Scientist: The target is a putative zinc ribbon domain protein: MDEMDDLPVCQSCGMPLEDDEMKGTNKDGSRSDDYCFYCFADGAFTRKMTLEEMIQSNIRFLDEWIRSTGIEMTEEEAIEQLREYLPTLKRWKS

The starting antibody Fv, numbered sequentially along its heavy (H:) and light (L:) chains, is: VH: EVQLQESGPGLVQPSQSLSITCTVSGFSLKNVSIHWVRQSPGKGLEWLGVIYKVIWLRYNAAFISRLSISKDNSKSQVFFKMNSLQTNDTAIYFCVRLRSKSRPKSYWGQGTLVTVSA VL: DVLMTQTPLSLPVSLGDQASISCRSSQTLLDSDGNTKLEWYLQKPGQSPKLLIYKVSNRASGVPDRFSGSGSGTDFTLKISRVEAADLGVYYCFQRKKVPYTFGGGTKLEIK

Co-folded model of the target and the binder:
């Protein structure tokens, strides 16, 4: 709750939306309040996928990001956190 | 009570690595982001990076080649490592919990002085 | 990076005076969520920085109402209506819109 109000996260993939450049776009070209540029463009999700596919996509994308940034988290730890976290996001709530 | 406390080496020789541990209490690391800031006479306050509540992090581009941040939620600890120190890396290093909407207050550790000298 | 320029670097005052500190950013701090991501911190001697003002004009917890912030876009001002001895120290503006987050160079408030 506290972190959502001050630093929004993509409600699809969980990526922090630090900058306007990280935010996706609505159909009218304005920045999305809910989704990142990777997940959401022109008012729609860029890819149709299951929650499990999103977890695996995050792991592949995050591996590259983590490698360049030096984080020390195992893939297994990341998967467990994502499996607990992603279902709480707007896109994946059933 | 929210507290953050840095523990570092004090003195480091040039070209060596710096490791600082930030120990937190009064909150769970899985729920907040922890930022790192340093303060030096030459450059004042500099934001170095952040580790977010769920696995992501960001670094200041000026430090990205030599900085790594990690954490252990179960130990309530955040780890800061910076390689290839130079004398101009002499600074007070802080771990910081920035304000949130429901908590309009920031929480800073006391800071730990790191001196880089031959 | 967003450059934050503070003036003056040093501000000598008498107790009870009004003080005014300026901060200019190299680009707008208005974010797409409608908020302007400018904060003010005070660092007293020997202490860590403490948040005074967030989103340009909102006082942090426990901050007296003699502190006020104003401005928009790229130009911001912190005012202290009646300087007290407890207000002495270095004031920093800070932008929280774009990574890397950046601080101003500081303004030292000191007694004449």

Colleague: Every structure and binding outcome here is a prediction from a modeled interface, not a measurement.

Scientist: Is the mutant with arginine in place of H:Ser100 a poorer binder than the starting antibody?

Colleague: No, it is predicted to be a better binder. In CDR-H3, the serine only grazes target Asp6. Arginine lies against target Asp5 and Leu7 and forms salt bridges with Asp5 and Glu18, so its reach and positive charge probably suit this acidic patch. The antibody also shifts, pairing the H:Asn31 backbone with that of target Asp5, while H:Arg99 loses its salt bridge to Asp6. This mutant becomes the parent sequence.

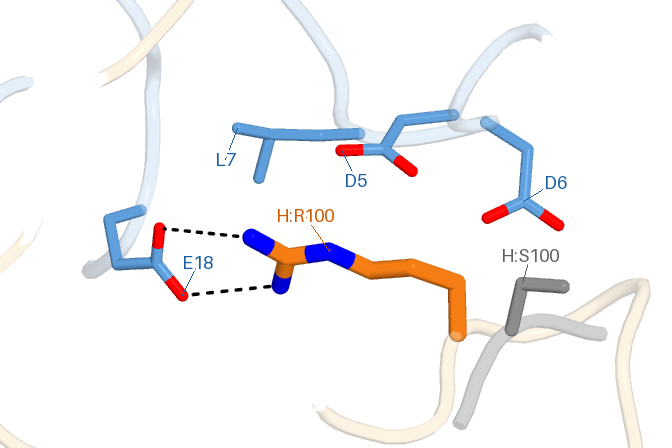
Arginine (orange) in place of H:Ser100 (gray) near target Asp5, Asp6, Leu7 and Glu18 (blue), with the old binder overlaid on the new pose. Dashes in these pictures mark polar contacts in a single prediction; the discussion ignores those that don't recur across predictions.

Scientist: Would serine in place of H:Arg100, glycine in place of H:Lys101 and isoleucine in place of H:Lys105 leave binding unaffected?

Colleague: No, predicted binding drops sharply, and the mutant cannot be placed reliably. The arginine's salt bridges are forfeited, and glycine may loosen the backbone that hydrogen-bonds to target Asp6. H:Lys105 has no stable contact, but all three substitutions remove positive charge from CDR-H3, plausibly weakening its attraction to the target.

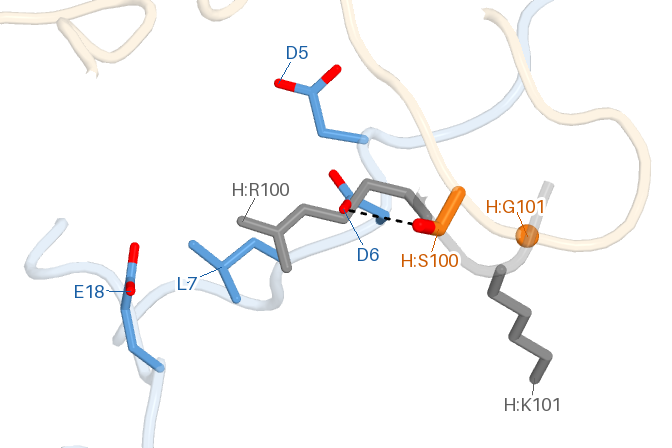
Serine in place of H:Arg100 and glycine in place of H:Lys101, near target Asp5, Asp6, Leu7 and Glu18.

Scientist: Do leucine in place of H:Arg100, isoleucine in place of H:Ser102 and methionine in place of L:Arg96 reduce affinity?

Colleague: Yes, they reduce predicted affinity. Leucine rests against target Glu3 instead of bridging to Asp5 and Glu18. Isoleucine loses the serine's hydrogen bonds to Asp6, and methionine in CDR-L3 gives up a salt bridge to Glu18. Hydrophobic side chains seem poor partners for these carboxylates, though the individual costs cannot be separated.

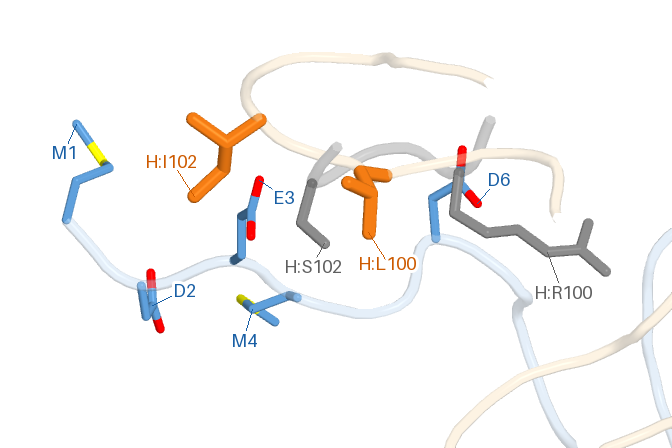
Leucine in place of H:Arg100 and isoleucine in place of H:Ser102 near target Glu3, Met4 and Asp6, with the old binder overlaid on the new pose.

Scientist: With asparagine in place of H:Gly26, arginine in place of H:Tyr52 and histidine in place of L:Asp31, binding stays about equal. True or false?

Colleague: False; predicted binding is far worse, with no dependable arrangement of the complex. In CDR-H2, H:Tyr52 covers target Leu7, Pro16 and Glu18 and hydrogen-bonds to Glu18, a fit arginine may not reproduce. H:Gly26 has no lasting contact, and any relief of repulsion between L:Asp31 and target Asp20 is apparently insufficient.

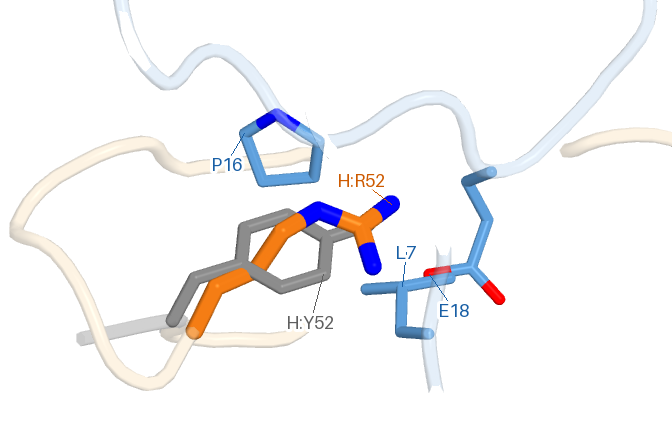
Arginine in place of H:Tyr52, overlaid on the earlier pose near target Leu7, Pro16 and Glu18.

Scientist: Would the mutant with threonine in place of H:Lys30 bind less well than the parent sequence?

Colleague: Yes, far less well in the prediction, which finds no convincing placement. This CDR-H1 lysine has no consistent target contact, so the contacts do not explain the loss.

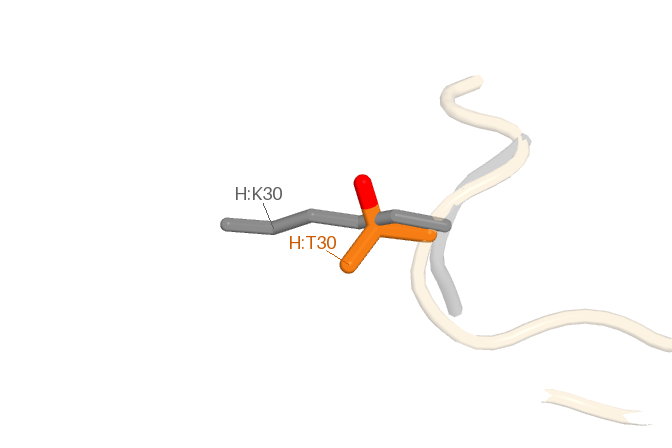
Threonine in place of H:Lys30, overlaid on the earlier pose, with no target residue close enough to draw.

Scientist: Does glycine in place of H:Lys101, on its own, make a poorer binder?

Colleague: Yes, a poorer predicted binder. The backbone hydrogen bond to target Asp6 fades to a faint touch, and neighboring H:Arg100 settles against Asp6, losing its salt bridge to Asp5. Glycine's flexibility may keep the loop from holding its shape.

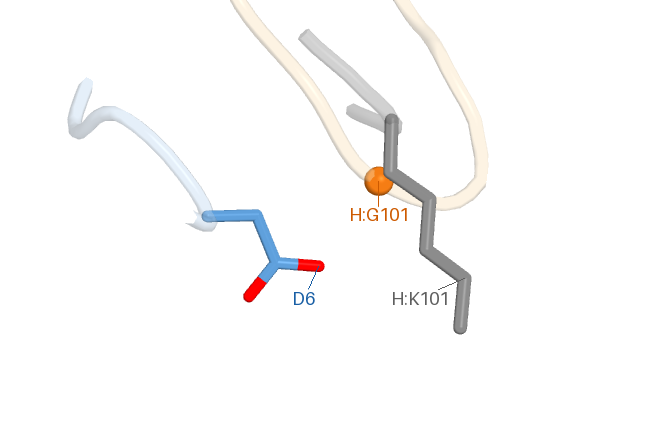
Glycine in place of H:Lys101, beside target Asp6.

Scientist: Is binding unaffected by phenylalanine in place of H:Asn31, leucine in place of H:Ile55 and serine in place of L:Tyr101?

Colleague: No, computed binding falls steeply, leaving the geometry uncertain. In the parent sequence, H:Asn31 meets target Met4 and the Asp5 backbone, H:Ile55 touches target Leu62, and L:Tyr101 leans on and hydrogen-bonds to target Glu18. Serine is probably too short for that job, but either other substitution could also hurt.

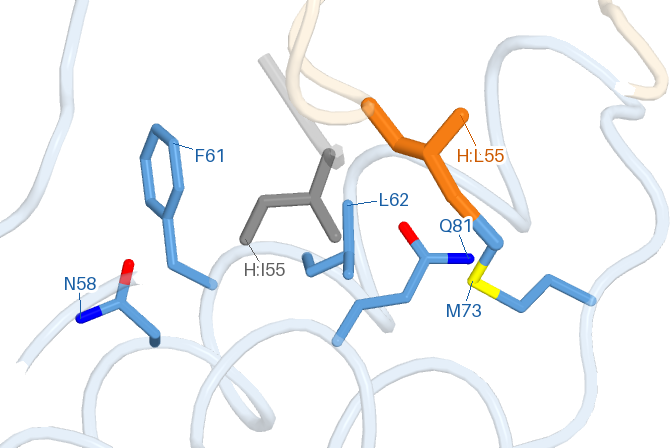
Leucine in place of H:Ile55, near target Phe61, Leu62, Met73 and Gln81.

Scientist: Do tyrosine in place of H:Gly26, proline in place of H:Ser102 and lysine in place of L:Ser32 lower affinity?

Colleague: Yes, predicted affinity is much lower, and no trustworthy complex emerges. H:Ser102 normally hydrogen-bonds to target Asp6 through backbone and side chain, whereas proline has neither an amide hydrogen nor a hydroxyl. L:Ser32 hydrogen-bonds to target Asp20. Lysine might suit that acid, but any benefit is hidden in this combination.

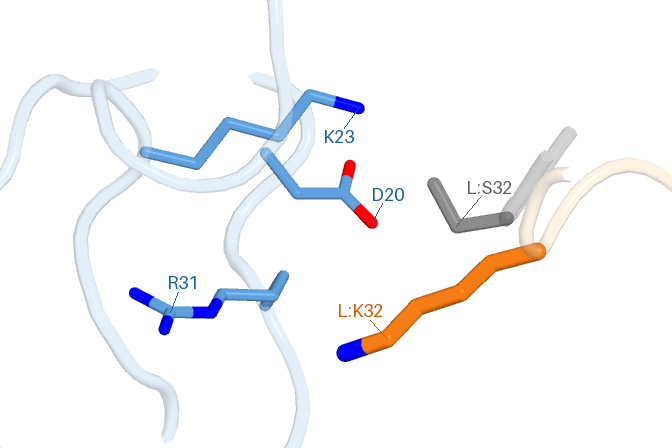
Lysine in place of L:Ser32, overlaid on the earlier pose near target Asp20, Lys23 and Arg31.

Scientist: A mutant with tyrosine in place of H:Trp56, alanine in place of H:Leu57 and arginine in place of L:Lys37 binds about as well as the parent sequence. True or false?

Colleague: False; it is predicted to bind better and becomes the parent sequence. The CDR-H2 tryptophan lies across target Cys13 through Pro16 and Tyr85. With the antibody repositioned, tyrosine keeps Gly14 through Pro16, reaches Leu62 and Ile71, and hydrogen-bonds to Asn58 and the Cys13 backbone. Alanine trades leucine's glancing contact with target Trp65 for a backbone hydrogen bond with Gly70. Neither light-chain residue engages steadily. The new hydrogen bonds plausibly help, though no substitution is tested alone.

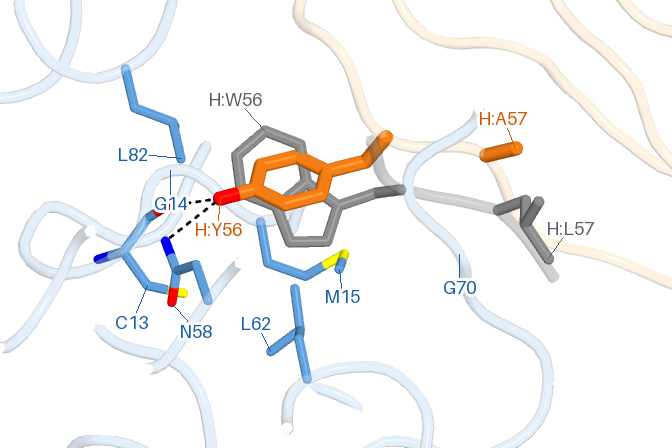
Tyrosine in place of H:Trp56 and alanine in place of H:Leu57, near target Cys13, Met15, Asn58, Leu62 and Gly70.

Scientist: With tyrosine in place of H:Phe27, tryptophan in place of H:Ser33 and aspartate in place of L:Tyr101, would it bind less well?

Colleague: Yes, it is expected to bind far less well, and its position is unresolved. H:Phe27 only skims target Asp2, but H:Ser33 hydrogen-bonds to Asp5, where tryptophan may be too bulky. Aspartate could also repel target Glu18, the light-chain tyrosine's hydrogen-bond partner.

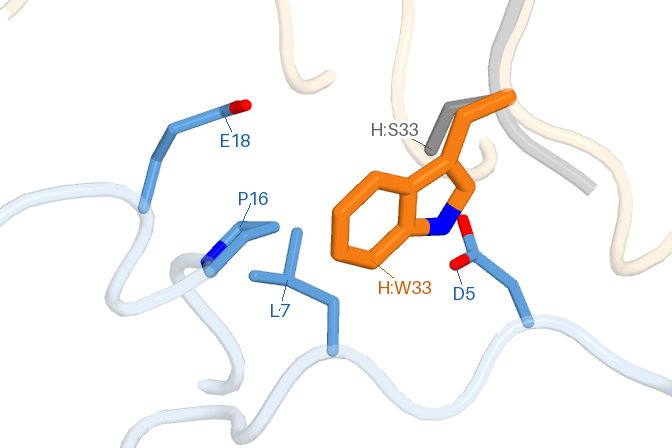
Tryptophan in place of H:Ser33, overlaid on the earlier pose near target Asp5, Leu7, Pro16 and Glu18.

Scientist: Is the mutant with isoleucine in place of H:Tyr59 a poorer binder?

Colleague: Yes, a much poorer one, as modeled. This CDR-H2 tyrosine hydrogen-bonds to target Glu72 and pairs backbones with Ser68, while isoleucine merely brushes Thr69. The antibody moves, and H:Tyr56 loses target Ile71 and its bond to Cys13. Tyrosine's length and hydroxyl may help position the whole loop.

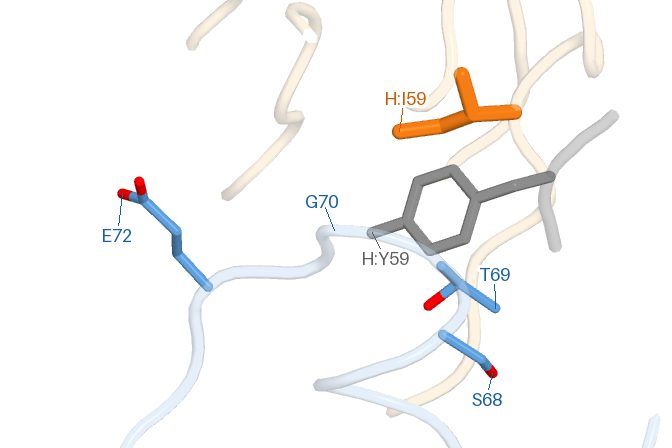
Isoleucine in place of H:Tyr59, near target Ser68, Thr69, Gly70 and Glu72.

Scientist: Would lysine in place of H:Tyr56, phenylalanine in place of H:Arg100 and valine in place of L:Tyr101 leave binding unchanged?

Colleague: No, predicted binding drops greatly, without a credible bound structure. Lysine lacks the ring that covers target Gly14 through Pro16, phenylalanine cannot form salt bridges with Asp5 and Glu18, and valine has no hydroxyl for Glu18. Any of these could contribute.

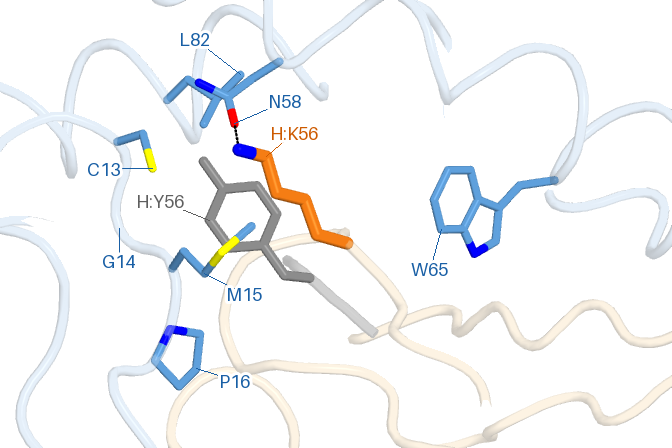
Lysine in place of H:Tyr56, near target Cys13 through Pro16 and Asn58.

Scientist: Do threonine in place of H:Lys30, glutamine in place of H:Lys53 and glycine in place of H:Pro104 reduce affinity?

Colleague: No, they raise predicted affinity, and all pass into the parent sequence. Unlike the lysine it replaces, threonine sits against target Glu84 and Tyr85 and hydrogen-bonds to Glu84. H:Lys53 hardly reaches target Met4 and Asp5, whereas glutamine contacts Asp6 and Tyr85 and hydrogen-bonds to the Leu7 backbone. Neither proline nor glycine holds a target contact. The interface also rearranges, with H:Ser33 switching from target Asp5 to Asp6. The same threonine is strongly unfavorable alone in the earlier parent sequence, so its effect appears to depend on context.

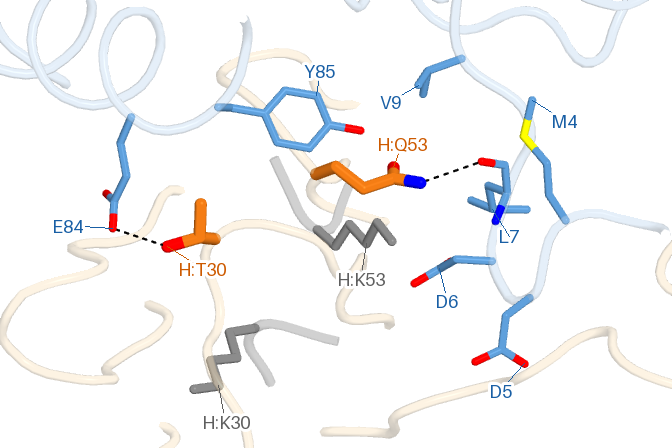
Glutamine in place of H:Lys53 and threonine in place of H:Lys30, near target Asp6, Leu7, Glu84 and Tyr85.

Scientist: Lysine in place of H:Gln53, tyrosine in place of H:Arg99 and serine in place of H:Arg100 leave binding about equal. True or false?

Colleague: False; the mutant is predicted to bind worse. Lysine loses glutamine's bond to target Leu7, tyrosine rests on Glu3 instead of bridging to Asp5, and serine gives up a salt bridge to Glu3 and backbone pairing with Asp5. As the antibody shifts, H:Thr30 also leaves target Glu84. Lost charge pairing is a likely contributor.

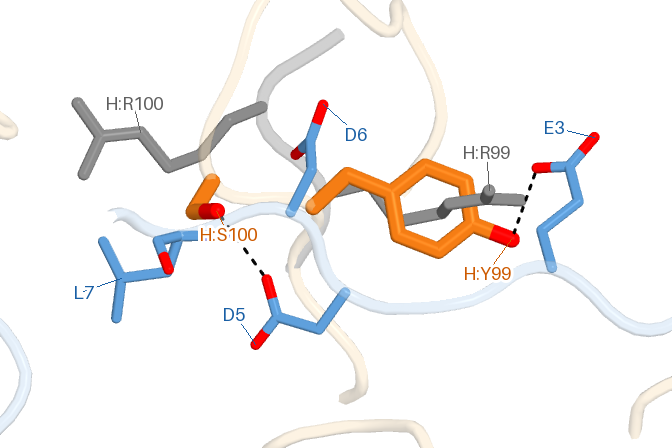
Serine in place of H:Arg100 and tyrosine in place of H:Arg99 near target Glu3, Asp5, Asp6 and Leu7, with the old binder overlaid on the new pose.

Scientist: Would a mutant with proline in place of H:Leu98, glutamine in place of H:Arg100 and serine in place of L:Asp33 bind less well?

Colleague: Yes, far less well by prediction, with no clear binding orientation. Serine removes a negative charge near target Glu3, but neutral glutamine cannot keep arginine's salt bridge to that residue. H:Leu98 scarcely meets target Asp6, yet proline there could distort CDR-H3.

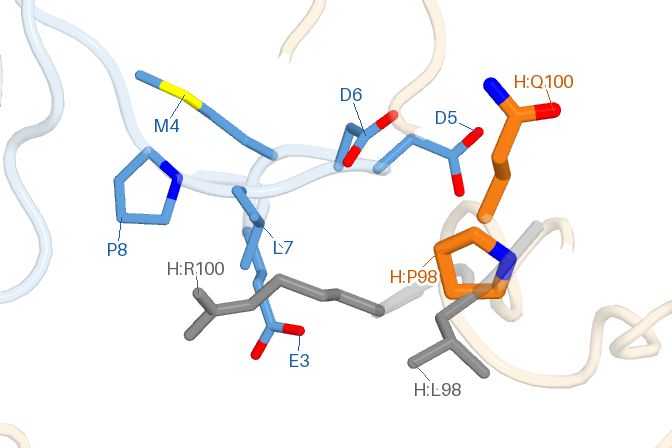
Glutamine in place of H:Arg100 and proline in place of H:Leu98, overlaid on the earlier pose near target Glu3 through Pro8.

Scientist: Which design is best overall?

Colleague: The one carrying H:Thr30, H:Gln53, H:Tyr56, H:Ala57, H:Arg100, H:Gly104 and L:Arg37. It is predicted to bind far better than the start, with moderate confidence in its interface: VH: EVQLQESGPGLVQPSQSLSITCTVSGFSLTNVSIHWVRQSPGKGLEWLGVIYQVIYARYNAAFISRLSISKDNSKSQVFFKMNSLQTNDTAIYFCVRLRRKSRGKSYWGQGTLVTVSA VL: DVLMTQTPLSLPVSLGDQASISCRSSQTLLDSDGNTRLEWYLQKPGQSPKLLIYKVSNRASGVPDRFSGSGSGTDFTLKISRVEAADLGVYYCFQRKKVPYTFGGGTKLEIK

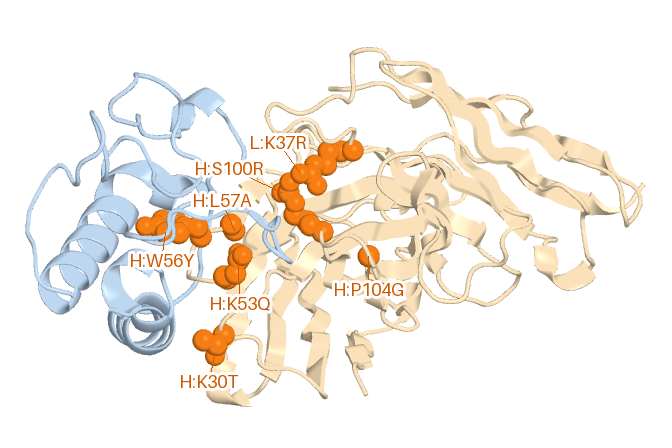
The final complex, with the target pale blue, the binder pale orange and side chains that differ from the start as orange spheres.

Scientist: What does this target want from a binder?

Colleague: The predictions favor positive charge and hydrogen-bond donors facing its acidic stretch from Glu3 to Asp6. H:Arg100 has the clearest support, and H:Arg99, L:Arg37 and L:Lys55 also form salt bridges there. Target Glu18 is met by the hydroxyls of H:Tyr52 and L:Tyr101 and the charge of H:Arg58.

In CDR-H2, the favored design sets hydrophobic H:Val54 and H:Ile55 against the target's helices, with H:Tyr56 and H:Tyr59 offering both a ring and a hydrogen bond. Neutral, polar H:Thr30 and H:Gln53 fit near target Tyr85, but are supported only in combination with H:Gly104.

The predictions disfavor stripping positive charge from CDR-H3, glycine in place of H:Lys101 and isoleucine in place of H:Tyr59. Replacing the other interface tyrosines or adding prolines to CDR-H3 also looks risky, although that evidence comes only from combined substitutions.